# Fitting a nanobody to a winged helix-turn-helix domain

The surface this nanobody covers is a helical patch bordered by loops, where charged side chains mingle with histidines and a leucine. It belongs to an ArnR1-like winged helix-turn-helix domain-containing protein from a Candidatus Bathyarchaeota archaeon.

Target: MGNRTKYDICFGILKAVKEGCSKPTHIMHLTNLNPNALEVYLSLLSRHGLISRKLNSRRGGPDYEITRKGKEAILRMRKVAELLPLSRSKQQTI

Starting nanobody: QVQLQESGGGLVQAGGSLRLSCAASGSTFNIKSMGWYRQAPGKQREFVAISTSDLTAEAGSVKGRFTISRDNAKNTVYLQMNSLEPEDTAVYYCNVWVNSRDYWGQGTQVTVSA

This is the structural model for those sequences.
């Protein structure tokens, strides 16, 4: 797996949380991040209101949920990728 | 409460294949993720693969050889293990995330001989 931009990483986290992966370790595994990097990105996305942090009293740690702003970010990021595909795709021709 | 039943483990020669299955029963409404972990003797349990309804990921050490899949109608997750190596020898555990809680199976032994 090659190097990802910060936007690629954030997009992956937002998609995982939108899918209902509220637990940080599940988000970590789905996004292939180390724990320190994951904490940085979760804090960033939370500060900008794209995900919301809630304490899970049963488990004793934080859970994350997607916000309306986060869903909007996913939509706009997906549109950019469709307009400017940067990987091999069906549109890669002469 | 959720009960997990793993199957498909066993003894196989290096280069061979196995398919693990894990069926979830009980309070299984709205399962968020299903996955696989493994633990070799003397080592800590490690991540192998995870699946949500739309997303999957496999650990770097098994990517390209192992593929996770789900059958949501049966609440069942599968792990297709190809090109097995002796280093894949471990007890494989099913994991399910539902109702903000992890559930774990009892594990199934996979042994890969040279």
């Amino acid at each position: 797996m090659g190097n990802r931009t910060k936007y690629d990483i954030c997009f992956g986290i937002l998609k995982a949380v939108k899918e209902g992966c509220s637990k940080p370790t599940h988000i970590m595994h789905l996004t292939n991040l180390n724990p320190n990097a994951l904490e940085v990105y979760l804090s960033l996305l939370s500060r900008h209101g794209l995900i919301s942090r809630k304490l899970n009293s049963r488990r004793g740690g934080p859970d994350y949920e997607i916000t309306r702003k986060g869903k909007e970010a996913i939509l706009r990021m997906r549109k950019v990728a469709e307009l400017l595909p940067l990987s091999r795709s069906k549109q890669q021709t002469i | 409460q959720v009960q997990l039943q793993e199957s498909g483990g066993g003894l196989v020669q290096a280069g061979g294949s196995l398919r693990l299955s894990c069926a979830a029963s009980g309070s299984t409404f709205n399962i968020k993720s299903m996955g696989w972990y493994r633990q070799a003797p003397g080592k800590q349990r490690e991540f192998v693969a995870i699946s949500t309804s739309d997303l999957t990921a496999e650990a770097g050490s098994v990517k390209g050889r192992f593929t996770i899949s789900r059958d949501n109608a049966k609440n069942t997750v599968y792990l297709q293990m190809n090109s097995l190596e002796p280093e894949d020898t471990a007890v494989y555990y099913c994991n399910v995330w539902v109702n903000s809680r992890d559930y774990w199976g009892q594990g199934t032994q996979v042994t890969v001989s040279a």

Every structure and every effect on binding here is a computed prediction, not a measurement. Numbering runs sequentially along each chain, without an antibody scheme. Substituted residues are the binder's, and the partners they touch are the target's. Each variant is built from and compared with the incumbent, the best design so far.

## CDR2 and the helical patch

Ser53 hydrogen-bonds to Glu19, Leu55 rests on Lys15, Ala16 and Glu19, Ala57 meets Leu30, and Asn95 grazes His26. With Ser53→Arg, Leu55→Phe, Ala57→Leu and Asn95→Ser, is the nanobody predicted to bind less or more avidly?

Result: Far less avidly. No reliable pose emerges. The enlarged CDR2 side chains may crowd the surface, but no substitution can be singled out.

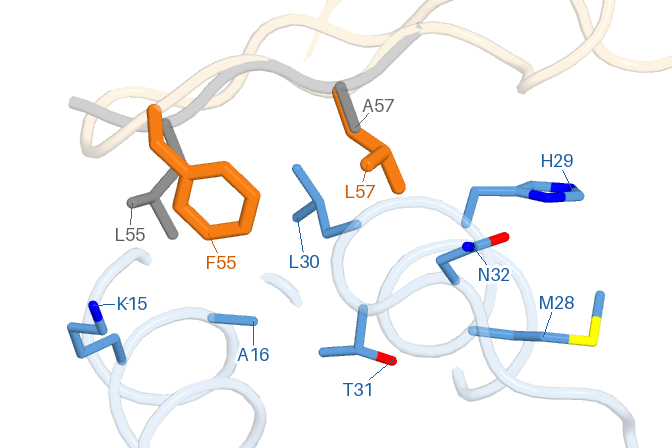
Leu55→Phe and Ala57→Leu overlaid on the incumbent's pose near target Lys15, Ala16 and Leu30, with old side chains gray, new ones orange and target residues blue. Only one of the repeated predictions is pictured each time, with dashes for its possible hydrogen bonds; the description keeps to bonds found in a majority of the models.

Asp54 bonds through backbone to Glu19 despite their like charges, and Thr56 brushes Leu30. Asn99 makes a backbone hydrogen bond with Arg58, while Asp102 pairs with Lys23 and bonds to His26. Would Asp54→Pro, Thr56→Phe, Asn99→Lys and Asp102→Tyr help or hurt predicted binding?

Result: Hurt, badly. The model cannot place this variant with confidence. Removing the acid that faces Lys23 is one plausible cause.

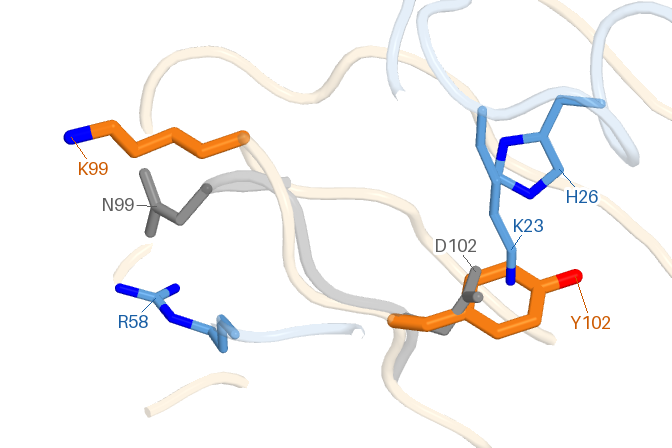
Asp102→Tyr and Asn99→Lys overlaid on the incumbent's pose beside target Lys23, His26 and Arg58.

Ser33 skims His26, Ile50 lies against His26 and Leu30, and Ser53 and Leu55 both touch Glu19. True or false: Ser33→Lys, Ile50→Phe, Ser53→Asp and Leu55→Arg weaken predicted binding.

Result: True, by a wide margin, and the pose is uncertain. Asp53 could repel Glu19, or the larger residues may not fit.

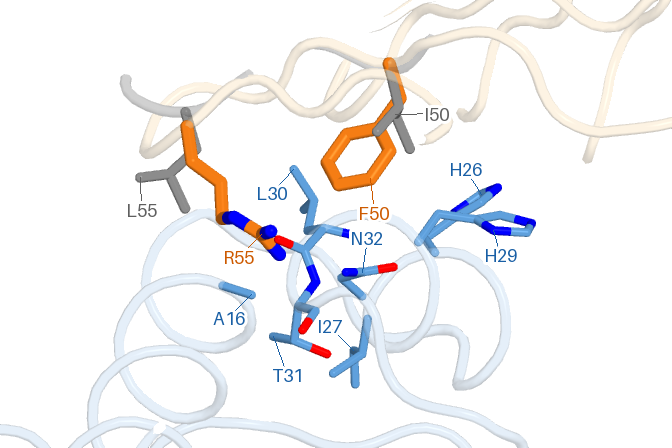
Leu55→Arg and Ile50→Phe overlaid on the incumbent's pose near target Ala16, His26 and Leu30.

Thr52 sits against Glu19 and Cys21, and Thr56 just reaches Leu30. What do Thr52→Trp and Thr56→Trp do to computed binding?

Result: It becomes weaker. Trp52 bonds to the Glu19 backbone and covers Gly20, Cys21, His26 and Leu30, while Trp56 finds Gln92. However, the binder's Ile50 leaves His26 and its Asp54 leaves Glu19, suggesting that the rings displace useful neighbours.

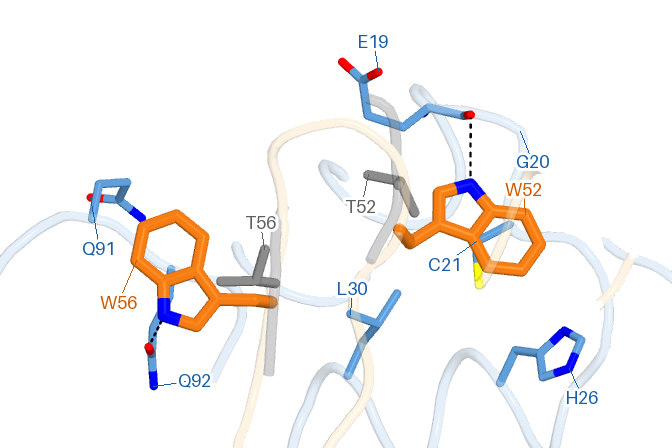
Thr52→Trp and Thr56→Trp with target Glu19, Cys21, His26, Leu30 and Gln92.

## CDR3 and its surroundings

Trp97 lies against Lys23, His26 and Arg59. Determine whether predicted binding rises after Trp97→Tyr.

Result: Yes, sharply, and this variant becomes the incumbent. Tyr97 still rests on Lys23 and now hydrogen-bonds to Asn56 and Asp63 in the target's strands. The binder's Ser33 and Asn95 gain bonds to His26, and its Ser100 to Asp63, though its Asp102 releases His26. A smaller ring tipped with a hydroxyl probably suits this polar site.

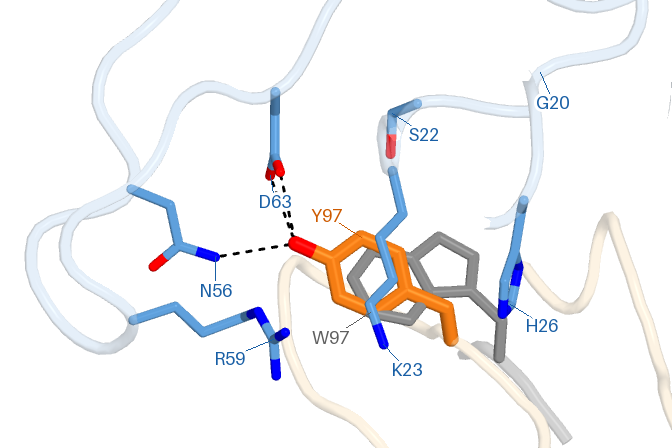
Trp97→Tyr among target Lys23, His26, Asn56, Arg59 and Asp63.

Thr52 touches Glu19, Thr56 grazes Leu30, and Tyr97 and Ser100 each bond to Asn56 and Asp63. Do Thr52→Leu, Thr56→Ser, Tyr97→Trp and Ser100→Lys make modelled binding less or more avid?

Result: Much less avid, with no trustworthy pose. Giving up the tyrosine likely contributes.

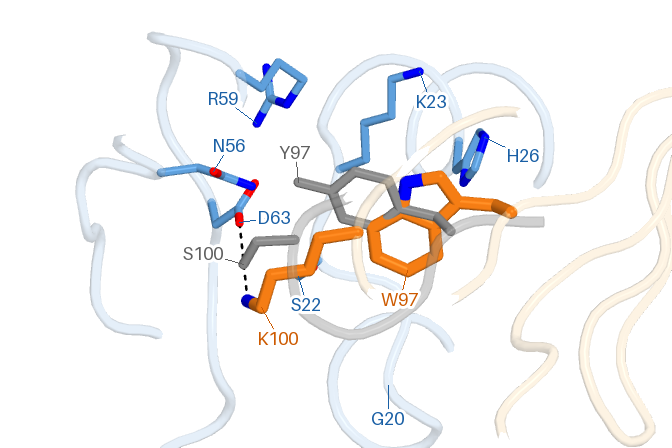
Tyr97→Trp and Ser100→Lys near target Lys23, Asn56 and Asp63.

Ser33 bonds to His26, and Ser100 to Asp63 and, through backbone, Asn56. Would Ser33→Thr and Ser100→Lys help or hurt the predicted interaction?

Result: Help, and both are kept. Thr33 meets Cys21, and Lys100 keeps the backbone bond while lying along Asn56. The binder's Tyr97 settles against His26 as its Asn95 loses the bond there. Closer packing may explain the gain, which could come from either substitution.

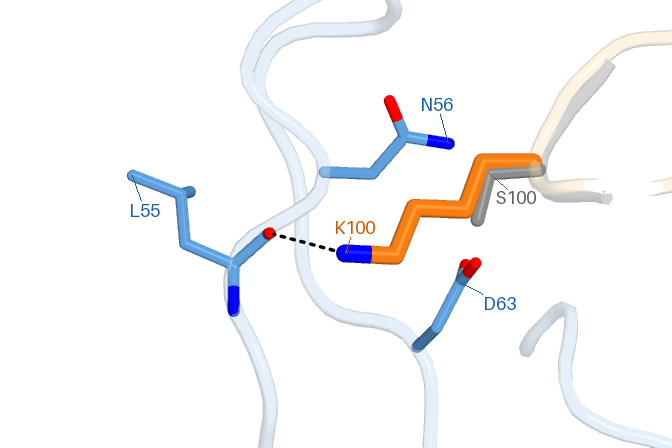
Ser100→Lys beside target Leu55, Asn56 and Asp63.

## Around the target's Glu19

Asp54 sits against Glu19 and Arg101 against Arg58, each facing a like charge. True or false: Asp54→Arg and Arg101→Gln weaken predicted binding.

Result: False; it is about the same, so the incumbent stays. Arg54 forms a salt bridge with Glu19, and Gln101 hydrogen-bonds to Arg58. Arg54 also approaches the positive Lys18, which may offset the benefit.

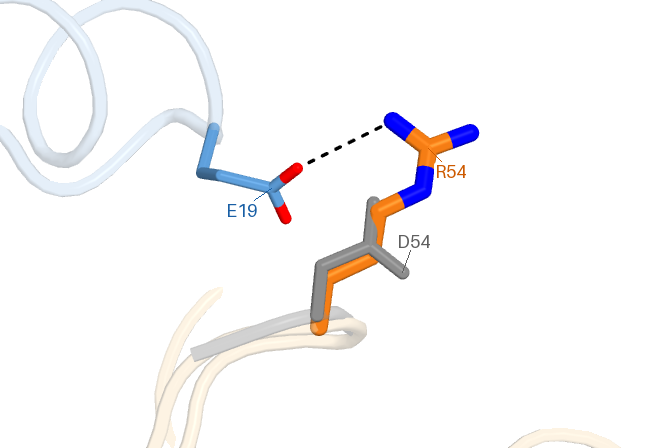
Asp54→Arg beside target Glu19.

Thr52, Ser53 and Asp54 surround Glu19, and Tyr97 bonds to Asn56 and Asp63. What consequence do Thr52→Asn, Ser53→Lys, Asp54→Asn and Tyr97→Val have for computed binding?

Result: It becomes far weaker, and the complex is poorly defined. Valine has neither tyrosine's reach nor its hydroxyl, although the CDR2 substitutions may share the blame.

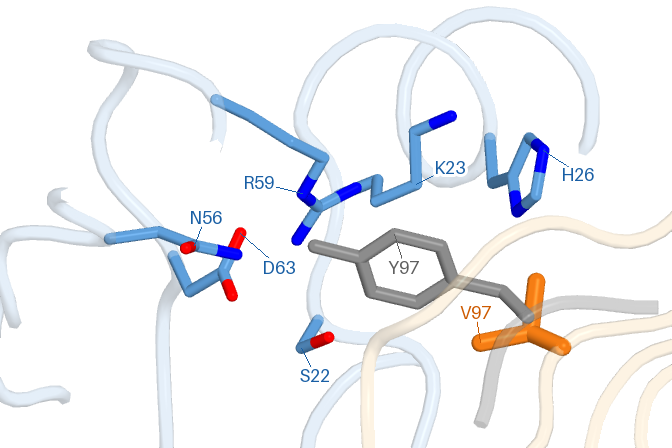
Tyr97→Val among target Lys23, His26, Asn56 and Asp63.

Ser53 bonds to Glu19, Leu55 covers Lys15, Ala16 and Glu19, and Asp54 and Arg101 still face like charges. Determine whether predicted binding rises after Ser53→Arg, Asp54→Arg, Leu55→Tyr and Arg101→Gln.

Result: Yes, and all four are carried forward. Arg54 pairs with Glu19, though near Arg78, and Gln101 bonds to Arg58. Tyr55 spans Lys15, Glu19, Leu30 and Ile94, while Arg53 only brushes Glu19. The binder's Ile50 also reaches His29. Since the substitutions at 54 and 101 were neutral as a pair, the gain seems to need Tyr55, Arg53 or both; the contacts point toward the tyrosine.

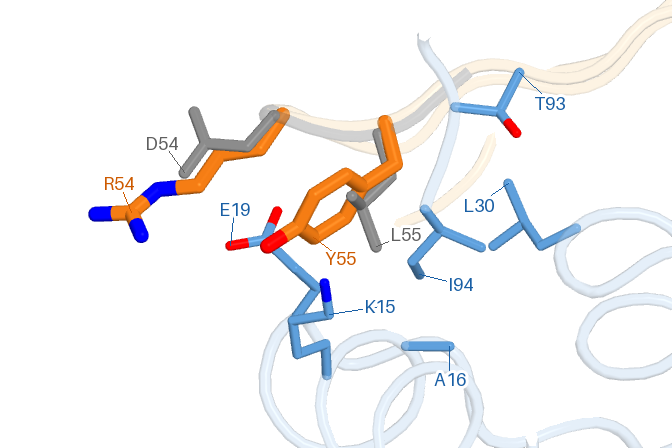
Leu55→Tyr and Asp54→Arg with target Lys15, Glu19, Leu30 and Ile94.

## The target's loops

Asp102 forms a salt bridge with Lys23. Is the Asp102→Pro variant expected to bind less or more avidly?

Result: Far less avidly. Pro102 merely grazes Arg59. The binder's Tyr97 loses its bond to Asn56, and its Thr33 and Ile50 slip off Cys21 and His29. A new salt bridge from its Lys100 to Glu65 does not compensate. Both the missing charge and proline's rigid backbone could be responsible.

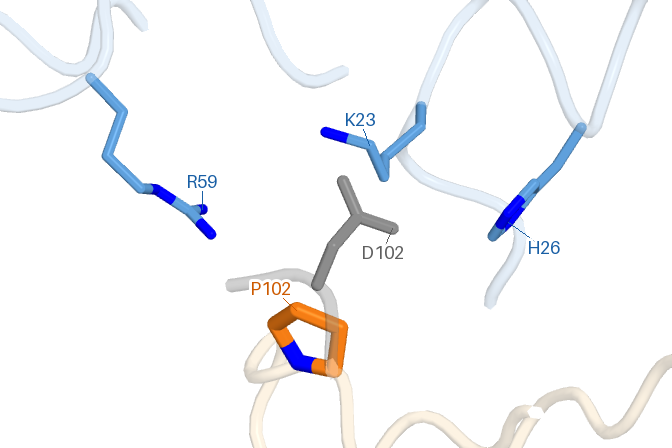
Asp102→Pro near target Lys23, His26 and Arg59.

Lys32 rests on Gly20, Thr33 touches Cys21 and bonds to His26, Thr56 skims Leu30 and Thr93, and Asn95 skims His26. Would Lys32→Gly, Thr33→Ser, Thr56→Asn and Asn95→Asp help or hurt modelled binding?

Result: Hurt, severely, leaving no dependable pose. Trimming CDR1 may remove its support on the Gly20–Cys21 loop.

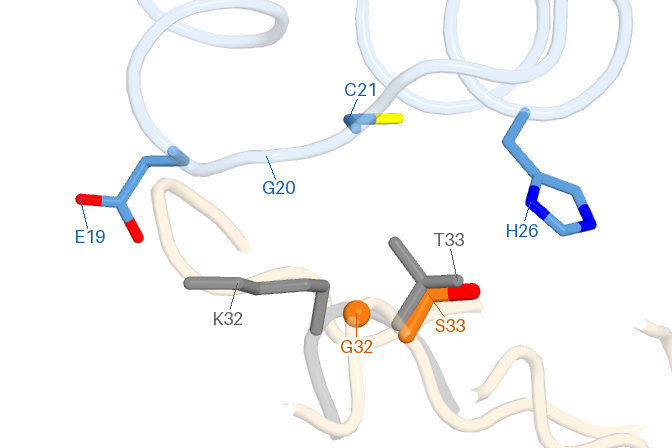
Thr33→Ser and Lys32→Gly overlaid on the incumbent's pose beside target Gly20, Cys21 and His26.

Thr33 meets Cys21 and His26, Tyr55 reaches Ile94, Tyr97 bonds to Asn56 and Asp63, and Gln101 bonds to Arg58. True or false: Thr33→Tyr, Tyr55→Leu, Tyr97→Trp and Gln101→Arg weaken predicted binding.

Result: True, greatly. Tyr33 touches only His26, Leu55 misses Ile94, Trp97 lacks the hydrogen bonds, and Arg101 finds no lasting partner. The binder's Lys100 also leaves Asn56. The losses probably add up.

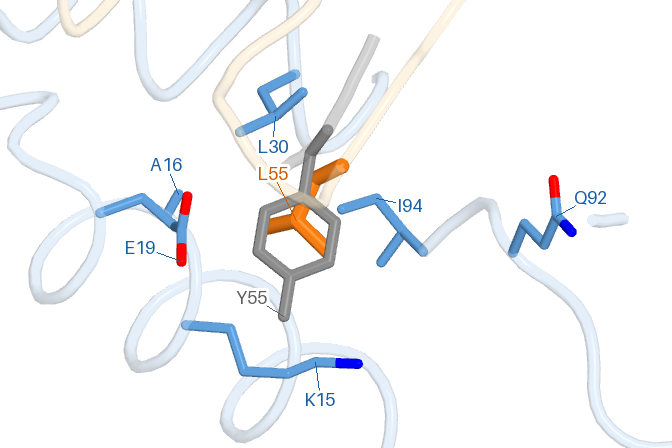
Tyr55→Leu with target Lys15, Glu19, Leu30 and Ile94.

Thr56 lightly touches Leu30 and Thr93. How does Thr56→Glu affect computed binding?

Result: It becomes much weaker. Glu56 makes a salt bridge with Arg59, but in a shifted pose. The new pairing appears to come at the expense of the overall fit.

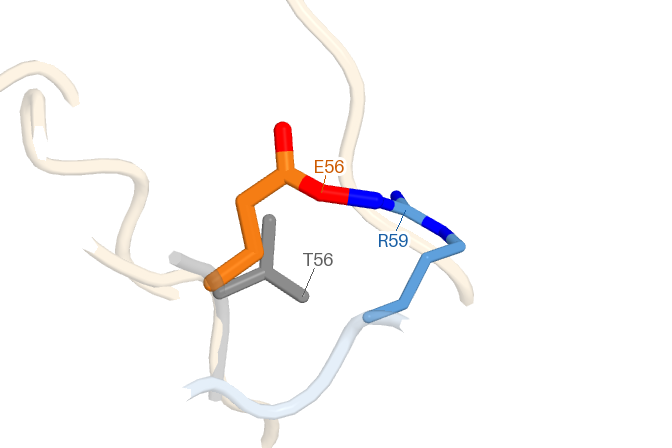
Thr56→Glu beside target Arg59, with the old binder overlaid on the new pose.

Thr33 touches Cys21 and bonds to His26, and Asn99 has a backbone bond with Arg58. Determine whether predicted binding rises after Thr33→Val and Asn99→Arg.

Result: No, it stays roughly flat, and neither is adopted. Val33 nestles against Gly20, Cys21 and His26, Arg99 makes no stable contact, and the binder's Lys100 stops packing against Asn56. Valine's threonine-like shape may compensate for the missing hydroxyl.

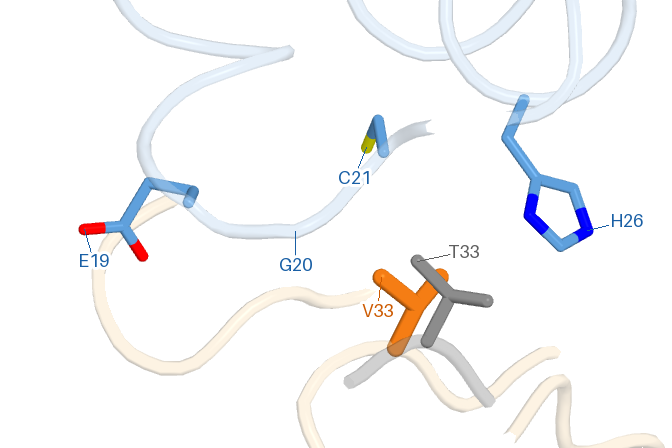
Thr33→Val with target Gly20, Cys21 and His26.

## From the helices to the strands

Ile50 covers His26, His29 and Leu30, while Tyr97 links Lys23 and His26 to Asn56 and Asp63. With Ile50→Gln and Tyr97→Thr, is binding predicted to be less or more avid?

Result: Far less avid. Gln50 bonds to the His26 backbone but abandons His29 and Leu30, and Thr97 scarcely reaches His26. The binder's Lys100 trades Asn56 for Glu65. These polar replacements seem unable to supply the lost packing.

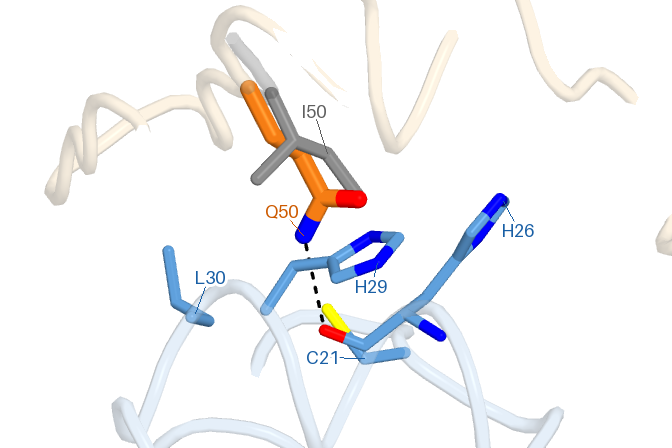
Ile50→Gln with target His26, His29 and Leu30.

Thr52, Arg54 and Tyr55 all engage Glu19, and Gln101 bonds to Arg58. Would Thr52→Asp, Arg54→Asp, Tyr55→Ile and Gln101→Lys help or hurt predicted binding?

Result: Hurt, heavily, with no convincing pose. Acids beside Glu19 and a lysine beside Arg58 plausibly add up to repulsion.

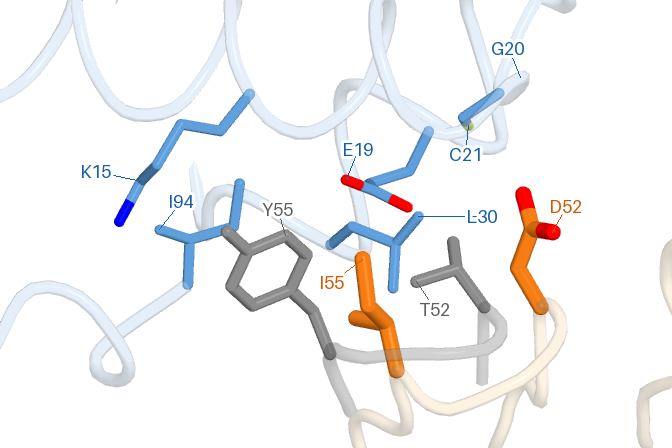
Tyr55→Ile and Thr52→Asp near target Lys15, Glu19, Leu30 and Ile94.

Lys32 and Thr33 rest on Gly20 and Cys21, Tyr97 bonds to Asn56 and Asp63, and Lys100 holds Asn56. True or false: Lys32→Ser, Thr33→Asn, Tyr97→Glu and Lys100→Leu weaken modelled binding.

Result: True, considerably, and the placement is unresolved. An acid at 97, facing Asp63, is one suspect.

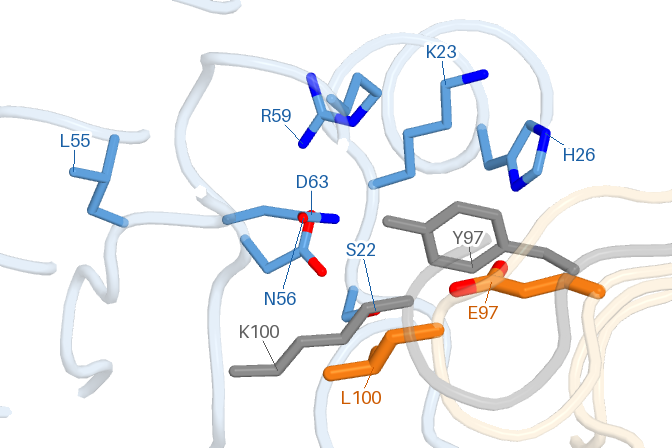
Tyr97→Glu and Lys100→Leu overlaid on the incumbent's pose near target Lys23, Asn56 and Asp63.

Arg53 brushes Glu19, Tyr55 extends to Leu30 and Ile94, Tyr97 bonds to Asn56 and Asp63, and Asn99 bonds to Arg58. What follows for computed binding from Arg53→Ser, Tyr55→Leu, Tyr97→Trp and Asn99→Ser?

Result: It becomes far weaker, and the pose moves. Ser53 bonds to Glu19, but Leu55 retreats to Lys15, Ala16 and Glu19, Trp97 only touches Lys23 and His26, and Ser99 drifts free. Losing both tyrosines likely loosens the fit.

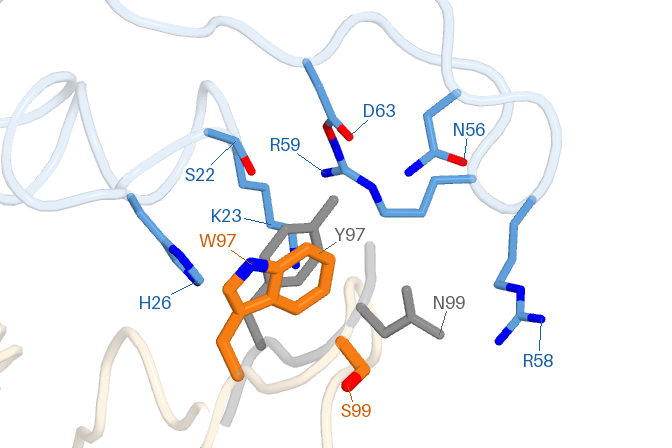
Tyr97→Trp and Asn99→Ser with target Lys23, His26, Asn56, Arg58 and Asp63.

## What this surface asks of a binder

The best design carries Ser33→Thr, Ser53→Arg, Asp54→Arg, Leu55→Tyr, Trp97→Tyr, Ser100→Lys and Arg101→Gln. It is predicted to bind far better than the start, with a confidently modelled interface.

Final nanobody: QVQLQESGGGLVQAGGSLRLSCAASGSTFNIKTMGWYRQAPGKQREFVAISTRRYTAEAGSVKGRFTISRDNAKNTVYLQMNSLEPEDTAVYYCNVYVNKQDYWGQGTQVTVSA

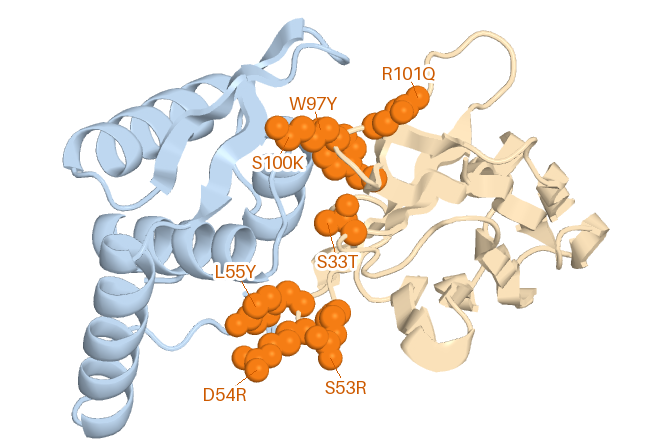
The final complex, with the target pale blue, the binder pale orange and side chains that differ from the start as orange spheres.

The predictions most clearly favor tyrosine at binder position 97, its ring against the target's Lys23 and His26 and its hydroxyl toward Asn56 and Asp63. They also favor aspartate over proline at 102, opposite Lys23. With less certainty, because these positions changed in groups, they favor tyrosine at 55 reaching Leu30 and Ile94, a hydrophobic Ile50 over His26, His29 and Leu30, and a small branched residue at 33 against Cys21. The binder's Lys100 lies usefully along Asn56. Its Arg54 and Gln101 complement Glu19 and Arg58, but bring no predicted gain as a pair alone.

The predictions disfavor replacing Tyr97, putting proline at 102 or glutamate at 56, and placing tryptophans at both 52 and 56. Adding acids near the target's Glu19 also looks unpromising. Throughout, they favor new contacts that leave the existing ones in place.